# An antibody Fv against lumazine synthase

The target was 6,7-dimethyl-8-ribityllumazine synthase from Alphaproteobacteria: MNKVLIVEATLHPDTADALSSAVRFVLEQNGIEYERVQVSGIFEIPAAVSIALDAFDYDGAIVVGSLIGQESITLNTIYQECARGVNDISIHFSLPIGFGIFMVENEAQALEQASAIGKQAATCCLELIKIKNLYQSFHNDSGSGYKN

The starting Fv, numbered sequentially along each chain, was: VH: EVQLQQSGPELVQPGASVKISCKTSGYDFDAYSIHWVKQSHGKSLEWIGGIHPDDDETSYKQSFKDKATLTVDKSSSTAYMELNSLTSEDSAVYYCATAGHIYWGQGTLVTVSA VL: DILLTQSPAILSVSPGERVSFSCRASQSIDDYLHWFQQRINGSPRLLIEYATTSLSGIPSRFSGSGSGTDFTLTINSVESEDIADYYCQQKKEDPRTFGSGTKLEIK

Here is the predicted structure of the unmutated complex.
């Protein structure tokens, strides 16, 4: 049975709840088990994923969270470093990661988008899991040594 | 656009029950909690509780645990609050509001006649 | 439960004056404090979320400040349409609680 890590930034609790609900809906509809880890802000997300991967095996991860406020150098840097860190982990470990982190000016905008973003992040994670499983099956089949 | 449309005013007798509806539109009802707030005449707002449609998880202020029951009907995107054993202290305007308390219904006046 | 104390209960000011509304929490709520306006016969309207963030469409004369336990809503030049009750609310933890409100009057 596949198991997925969900890392949730909870600085804005109502938005975080909506993102989490949307992710869990998709995973439950697909019969996927999951574990939840909560962090304060999105800057902590790459570290939380890395720490969890050192302790346990997961078939994929999903990261969700919002940055709310007027666009600034600080907010853009936090977002970009989170995205870069998550992508680096995904590529380095060949780990499927669905990305549901976004920036908006206020919580009303965040809540308008949260359900769709959470569902999309979960769906992308499951699609990457399917890709990884497909190519692992080719790798295992090629180990027969009969053909080159 | 997000809209919350509440049921109309209620004039009820002491000891009766009333069920207020809050029909929502314009957003994914299942993904967001709905909250209820009481406002007695000339008094502040008082949070009653909230319910999350995806799992029917409820949270209540302690003083309302035996007074109010929150439910949802996901097929109609409608939230409900039932108030039981009404007394004159329950006469108030009752509001529903979305997660974040960003969108509010128009309010439902409940009057408990002596 | 987290108690929010608003002061004063009533503010009477002339048009164009600067006015400040105070809200104090019984324990730290970080920046999880929100301000609402309620005009007569109206539903509450969210003005400021997370202590300082204005919603779209809120006039620039409204601003919020503070963190921890002490919070302020400021109107830098009061207009007649600002006659209303003003409430603070915390969402740090359940039960979510509101302050007792401050009524703004125009002299």
């Amino acid at each position: 049975m596949n198991k997925v890590l969900i890392v949730e930034a909870t600085l804005h609790p109502d938005t975080a709840d909506a993102l989490s609900s949307a992710v869990r809906f998709v995973l439950e509809q697909n019969g996927i088990e999951y574990e939840r880890v909560q962090v304060s802000g999105i800057f902590e997300i790459p570290a939380a994923v890395s720490i969890a991967l050192d302790a346990f095996d997961y078939d994929g991860a999903i990261v969700v969270g919002s940055l709310i406020g007027q666009e600034s150098i600080t907010l853009n840097t936090i977002y970009q470093e989170c995205a870069r860190g998550v992508n680096d982990i995904s590529i380095h470990f060949s780990l499927p990661i669905g990305f549901g982190i976004f920036m908006v000016e206020n919580e009303a905008q965040a809540l308008e988008q949260a359900s769709a973003i959470g569902k999309q992040a979960a769906t992308c994670c499951l699609e990457l899991i399917k890709i990884k499983n497909l190519y692992q099956s080719f790798h295992n089949d090629s180990g027969s040594g009969y053909k080159n | 656009e997000v809209q919350l449309q509440q049921s109309g005013p209620e004039l009820v007798q002491p000891g009766a029950s009333v069920k207020i509806s809050c029909k929502t539109s314009g957003y994914d009802f299942d993904a967001y909690s709905i909250h209820w707030v009481k406002q007695s005449h000339g008094k502040s707002l008082e949070w009653i509780g909230g319910i999350h449609p995806d799992d029917d998880e409820t949270s209540y202020k302690q003083s309302f645990k035996d007074k109010a029951t929150l439910t949802v009907d996901k097929s109609s995107s409608t939230a409900y609050m039932e108030l039981n054993s009404l007394t004159s202290e329950d006469s108030a305007v009752y509001y529903c509001a979305t997660a974040g308390h960003i969108y509010w219904g128009q309010g439902t006046l409940v009057t408990v006649s002596a | 439960d987290i108690l929010l104390t608003q002061s004063p209960a009533i503010l009477s000011v002339s048009p164009g004056e600067r006015v400040s509304f105070s809200c104090r929490a019984s324990q730290s709520i970080d920046d999880y404090l929100h301000w609402f306006q309620q005009r007569i016969n109206g539903s509450p309207r969210l003005l400021i979320e997370y202590a300082t963030t204005s919603l779209s469409g809120i006039p620039s004369r409204f601003s919020g400040s503070g963190s921890g336990t002490d919070f302020t809503l400021t109107i830098n030049s009061v207009e007649s349409e600002d006659i209303a009750d003003y409430y603070c609310q915390q969402k740090k933890e359940d039960p979510r609680t509101f302050g007792s409100g401050t009524k703004l009057e125009i002299k």

Every structure and binding outcome described here came from computation rather than experiment.

## The heavy-chain loops

The first mutant carried heavy I102K in CDR-H3, where the isoleucine had packed against target A108 and L111. It underperformed badly in silico, and no reliable pose emerged. A charged lysine was probably ill suited to this nonpolar patch.

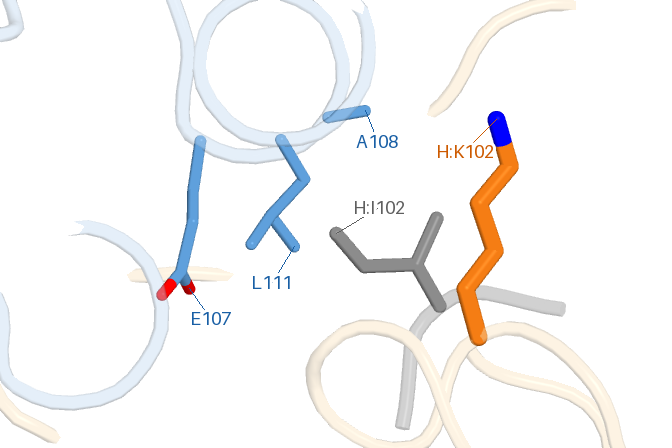
Heavy I102K is shown near target E107, A108 and L111, with the old side chain gray, the new one orange and target residues blue. Throughout, dashed lines are the polar contacts of just the one model drawn; some don't hold up in repeat predictions, and the text doesn't count them.

Heavy Y32N replaced a CDR-H1 tyrosine that lay against target A18, L111 and S115 and hydrogen-bonded to the backbone of the latter two. The mutant came out about level in the prediction and was not kept. Asparagine only grazed target A18 and L111, so the tyrosine's contacts apparently brought little net benefit.

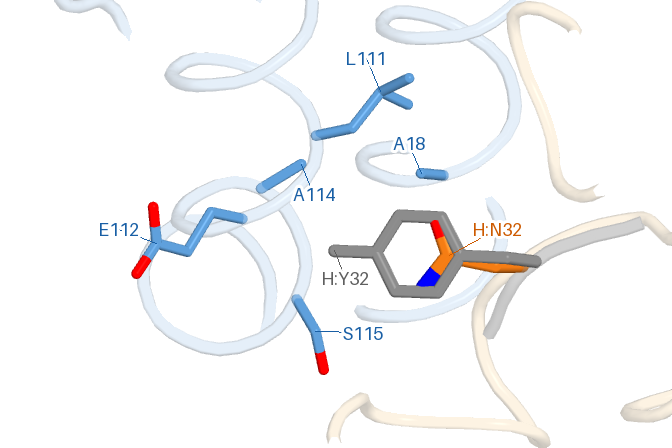
Heavy Y32N is shown with target A18, L111, E112, A114 and S115.

In CDR-H2, heavy D54N neutralized an aspartate that had a hydrogen bond to target S21 and a salt bridge to target R24. This mutant was a better predicted binder and became the parent sequence. Asparagine bonded to both the side chain and backbone of target S21 and packed on target F25, while heavy D55 took over the salt bridge. Contacts shifted elsewhere too, with heavy S33 gaining a bond to target D17 and heavy D28 letting go of target S115. A neutral amide may sit more comfortably beside an aromatic ring, especially when a neighbor can supply the charge.

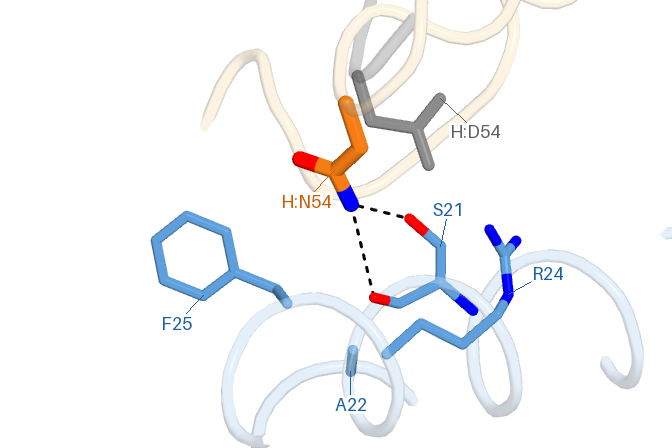
Heavy D54N is shown with target S21, A22, R24 and F25.

## The light chain and CDR-H3 near target E107

Light E49M changed a framework glutamate that packed on target E107 and hydrogen-bonded to its backbone, despite their like charges. The mutation was predicted to impair binding severely, and left no dependable model of the complex. Methionine removed the repulsion but could not replace the hydrogen bond, which may have mattered more.

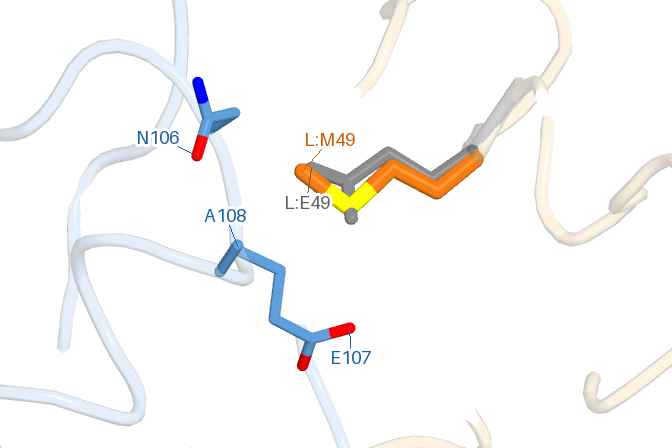
Light E49M, overlaid on the parent's pose, is shown with target N106, E107 and A108.

Heavy G100Y put a ring on a CDR-H3 glycine that had only brushed target D14 and L111. The mutant came out behind in the prediction. Tyrosine packed on target D14, D17 and L111 and hydrogen-bonded to that D17, but the links from heavy S33 to target D17, heavy D55 to target R24 and light Y32 to target L11 disappeared. Making room for it probably disturbed the wider fit.

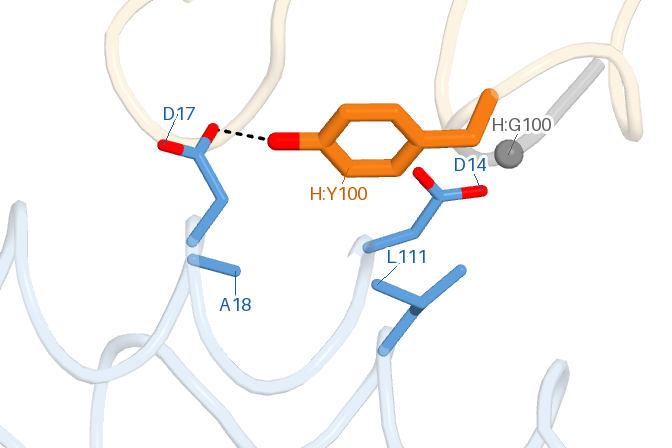
Heavy G100Y is shown with target D14, D17, A18 and L111.

In CDR-L2, light Y50R exchanged a tyrosine that rested on target H12 and E107 and hydrogen-bonded to the glutamate. The result was a far poorer predicted binder. Arginine bonded to target H12 but formed no salt bridge with target E107, and a new one between heavy E57 and target R36 did not compensate. The ring's packing was the likely loss.

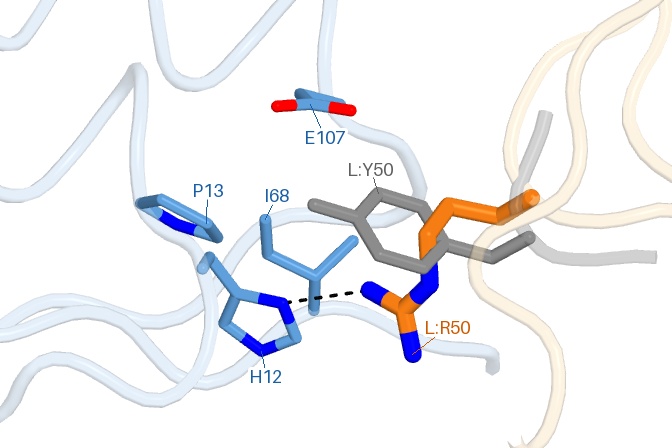
Light Y50R is shown with target H12, P13, I68 and E107.

Heavy G100A added just a methyl group to the glycine lying loosely by target D14 and L111. It underperformed the parent sequence in silico. Alanine packed on target E107 and made a backbone hydrogen bond to target D14, which heavy A99 now touched, while heavy S33 lost its bond to target D17. These contacts did not explain the decline, but the loop may need glycine's small size or backbone freedom.

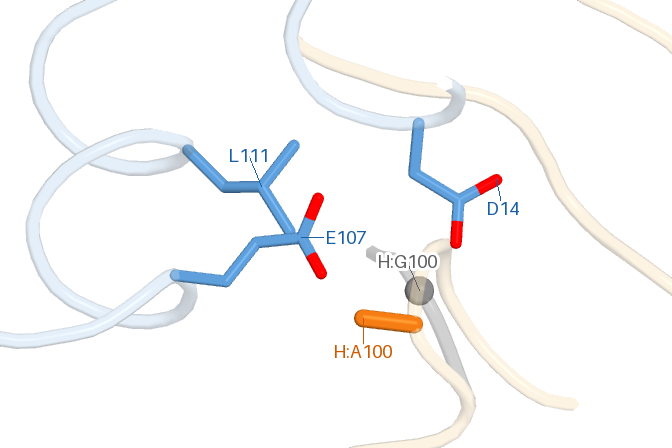
Heavy G100A is shown with target D14, E107 and L111.

Heavy G100R gave the same glycine, with its faint contact to target D14 and L111, a long positive side chain. This mutant fell far behind in the prediction and could not be placed reliably. With alanine, tyrosine and arginine all trailing glycine, the position seemed intolerant of side chains, even one complementary to the nearby acids.

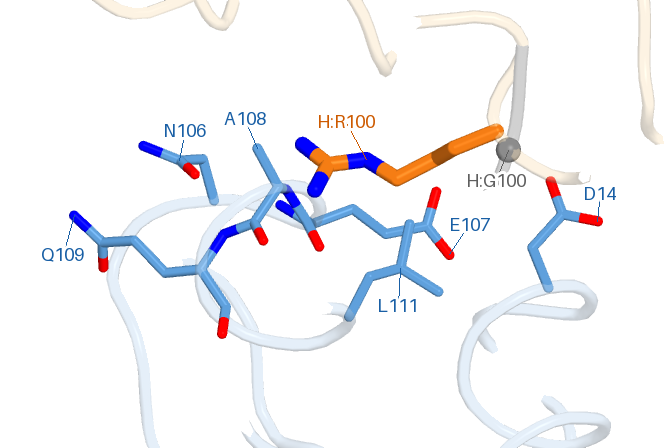
Heavy G100R, overlaid on the parent's pose, is shown with target D14, N106, E107, A108, Q109 and L111.

Light Y50N put a small amide in place of the tyrosine that engaged target H12 and E107. Predicted binding was greatly impaired. Asparagine scarcely reached either residue, and light Y32 came off target P13, although heavy Y32 regained packing on target A18. Both light Y50 mutants could still donate hydrogen bonds, which suggested that the ring's shape and reach were what counted.

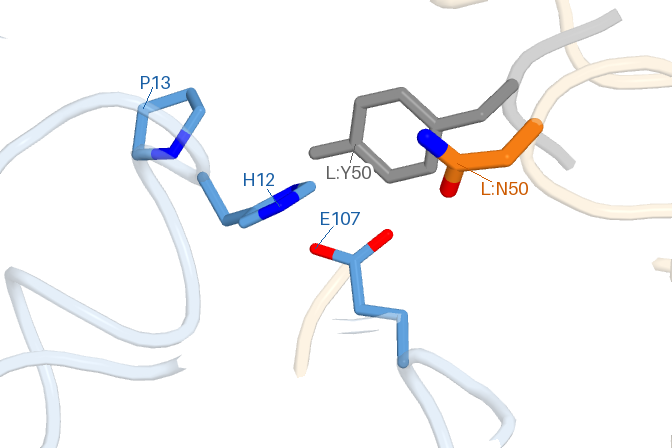
Light Y50N is shown with target H12, P13 and E107.

## Around target D14 and D17

Heavy H52F replaced a CDR-H2 histidine that hydrogen-bonded to target D17 and S21 and packed on the serine. The mutant was a poorer predicted binder. Phenylalanine lay against target D17, A18 and S21 without bonding to them. Heavy G100 gained a backbone bond to target D14, but heavy S33 and Y32 lost theirs to target D17 and L111, respectively. Covering polar groups with a nonpolar ring probably left them short of partners.

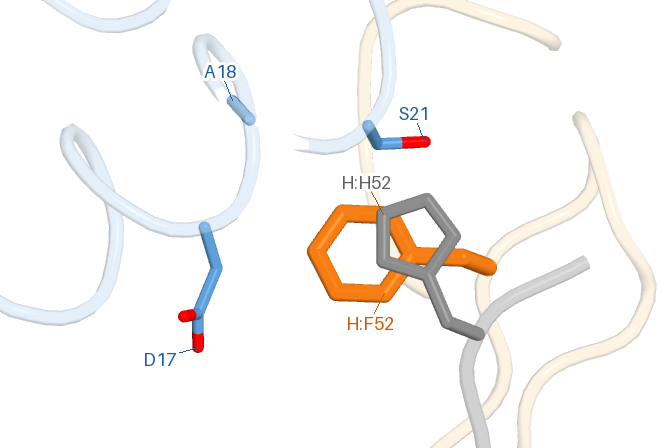
Heavy H52F is shown with target D17, A18 and S21.

In CDR-L3, light K91T removed a lysine that packed on target D14 and formed salt bridges with it and target E107. The mutant underperformed by a wide margin in silico, with no trustworthy pose. Short, neutral threonine presumably could neither span these acids nor offset their charge.

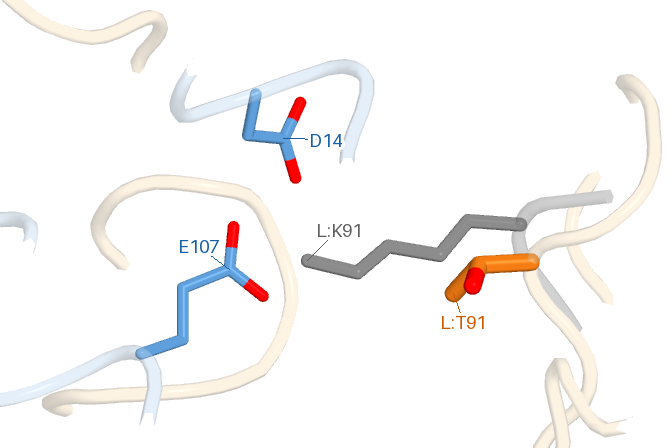
Light K91T is shown with target D14 and E107.

Nearby, light R96Q changed an arginine that was also salt-bridged to target D14. It came out far behind the parent sequence in the prediction, and its placement was uncertain. Glutamine is polar but shorter and uncharged, so this aspartate seemed to need positive charge from both light K91 and light R96.

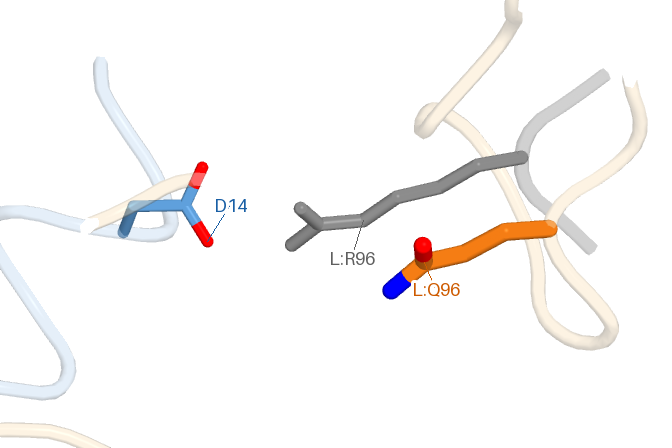
Light R96Q is shown with target D14.

## CDR-H1 and CDR-H2 near target S21

Heavy A31H enlarged a CDR-H1 alanine that had made only glancing contact with target A18 and S115. The mutant outperformed the parent sequence in silico and replaced it. Histidine hydrogen-bonded to target S21 and packed on target S21, A22, F25, S115 and K119. Heavy D28 regained its hold on target S115, though heavy S33 lost its bond to target D17. The polar ring likely filled vacant space between helical segments while satisfying the serine's hydroxyl.

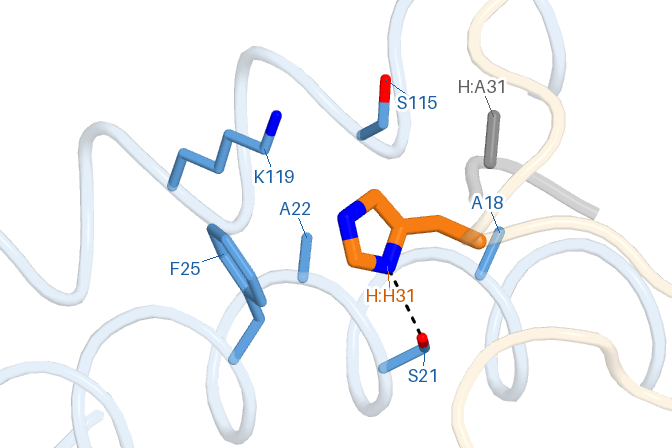
Heavy A31H is shown with target A18, S21, A22, F25, S115 and K119.

Heavy Y32N was then made in this new parent sequence, where the tyrosine packed on target A18, L111, A114 and S115, bonding to the target's L111 backbone and to S115. The mutation was predicted to improve binding and was carried forward. Asparagine again hardly met target A18 and L111, but heavy H52 now packed on target D17 and heavy A99 on target L111. With heavy H31 and N54 in place, removing the bulky ring may have let the loops settle closer. A mutation that had been neutral was thus worth testing again once its surroundings had changed.

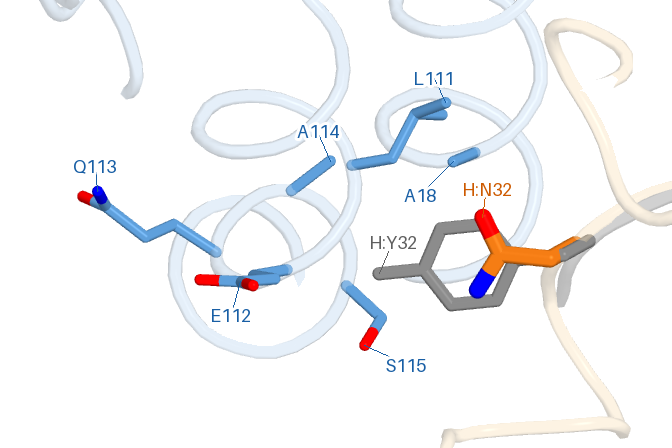
Heavy Y32N is shown with target A18, L111, E112, Q113, A114 and S115.

Heavy D55E lengthened the CDR-H2 aspartate that was salt-bridged to target R24. Predicted binding was essentially unchanged, so the parent sequence stayed. Glutamate kept the bridge, packed on target S21 and R24, and hydrogen-bonded to the serine. Its greater flexibility may have offset those additions.

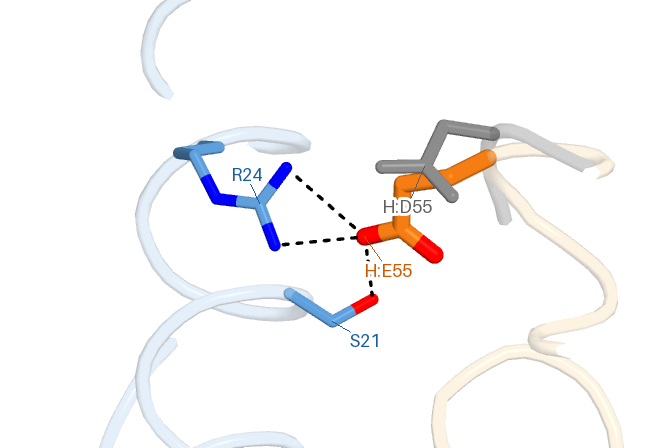
Heavy D55E is shown with target S21 and R24.

Heavy H31A reverted the histidine that bonded to target S21 and packed on target S21, A22, F25 and S115. This mutant was a much poorer predicted binder. Alanine retained only the contact with target A22, and heavy A99 left target L111. Gains elsewhere, including a bond from heavy H52 to target D17, did not make up the loss. The histidine appeared to be an anchor, perhaps more so once heavy Y32 was gone.

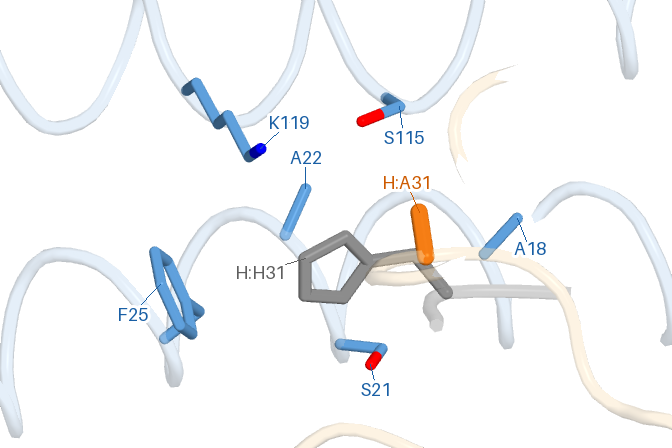
Heavy H31A is shown with target A18, S21, A22, F25, S115 and K119.

## The interface as a whole

The best design combined heavy A31H, Y32N and D54N. It far outperformed the starting Fv in silico, and its interface was modelled with confidence.

Its sequence was: VH: EVQLQQSGPELVQPGASVKISCKTSGYDFDHNSIHWVKQSHGKSLEWIGGIHPNDDETSYKQSFKDKATLTVDKSSSTAYMELNSLTSEDSAVYYCATAGHIYWGQGTLVTVSA VL: DILLTQSPAILSVSPGERVSFSCRASQSIDDYLHWFQQRINGSPRLLIEYATTSLSGIPSRFSGSGSGTDFTLTINSVESEDIADYYCQQKKEDPRTFGSGTKLEIK

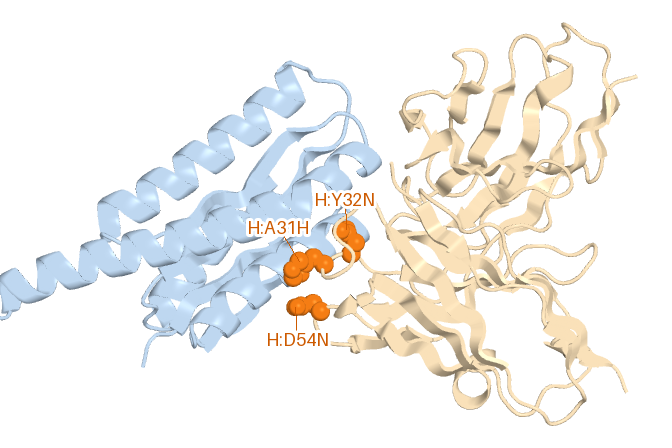
The final complex is shown with the target pale blue, the binder pale orange and side chains that differ from the start as orange spheres.

At the acidic patch formed by target D14 and E107, the predictions favored long positive side chains at light K91 and R96. Alongside these, they favored an aromatic ring at light Y50 and a hydrogen-bonding group at light E49. Heavy position 102 did better with nonpolar isoleucine facing target A108, and heavy position 100 did best as glycine.

Around target S21 and F25, the preference was for polar groups that could also pack: histidine at heavy 31 and 52, and a neutral amide at heavy 54. In that setting, small asparagine was preferred to tyrosine at heavy 32. Either acid served at heavy 55, opposite target R24. Heavy D28 paired with target K119 and light Y32 met target L11 and P13, but neither was varied.

The predictions argued against neutralizing the CDR-L3 charges, adding a side chain at heavy 100, putting lysine at heavy 102, or removing the rings at light 50 and heavy 31. They also disfavored trading the hydrogen-bonding groups at light 49 and heavy 52 for nonpolar ones.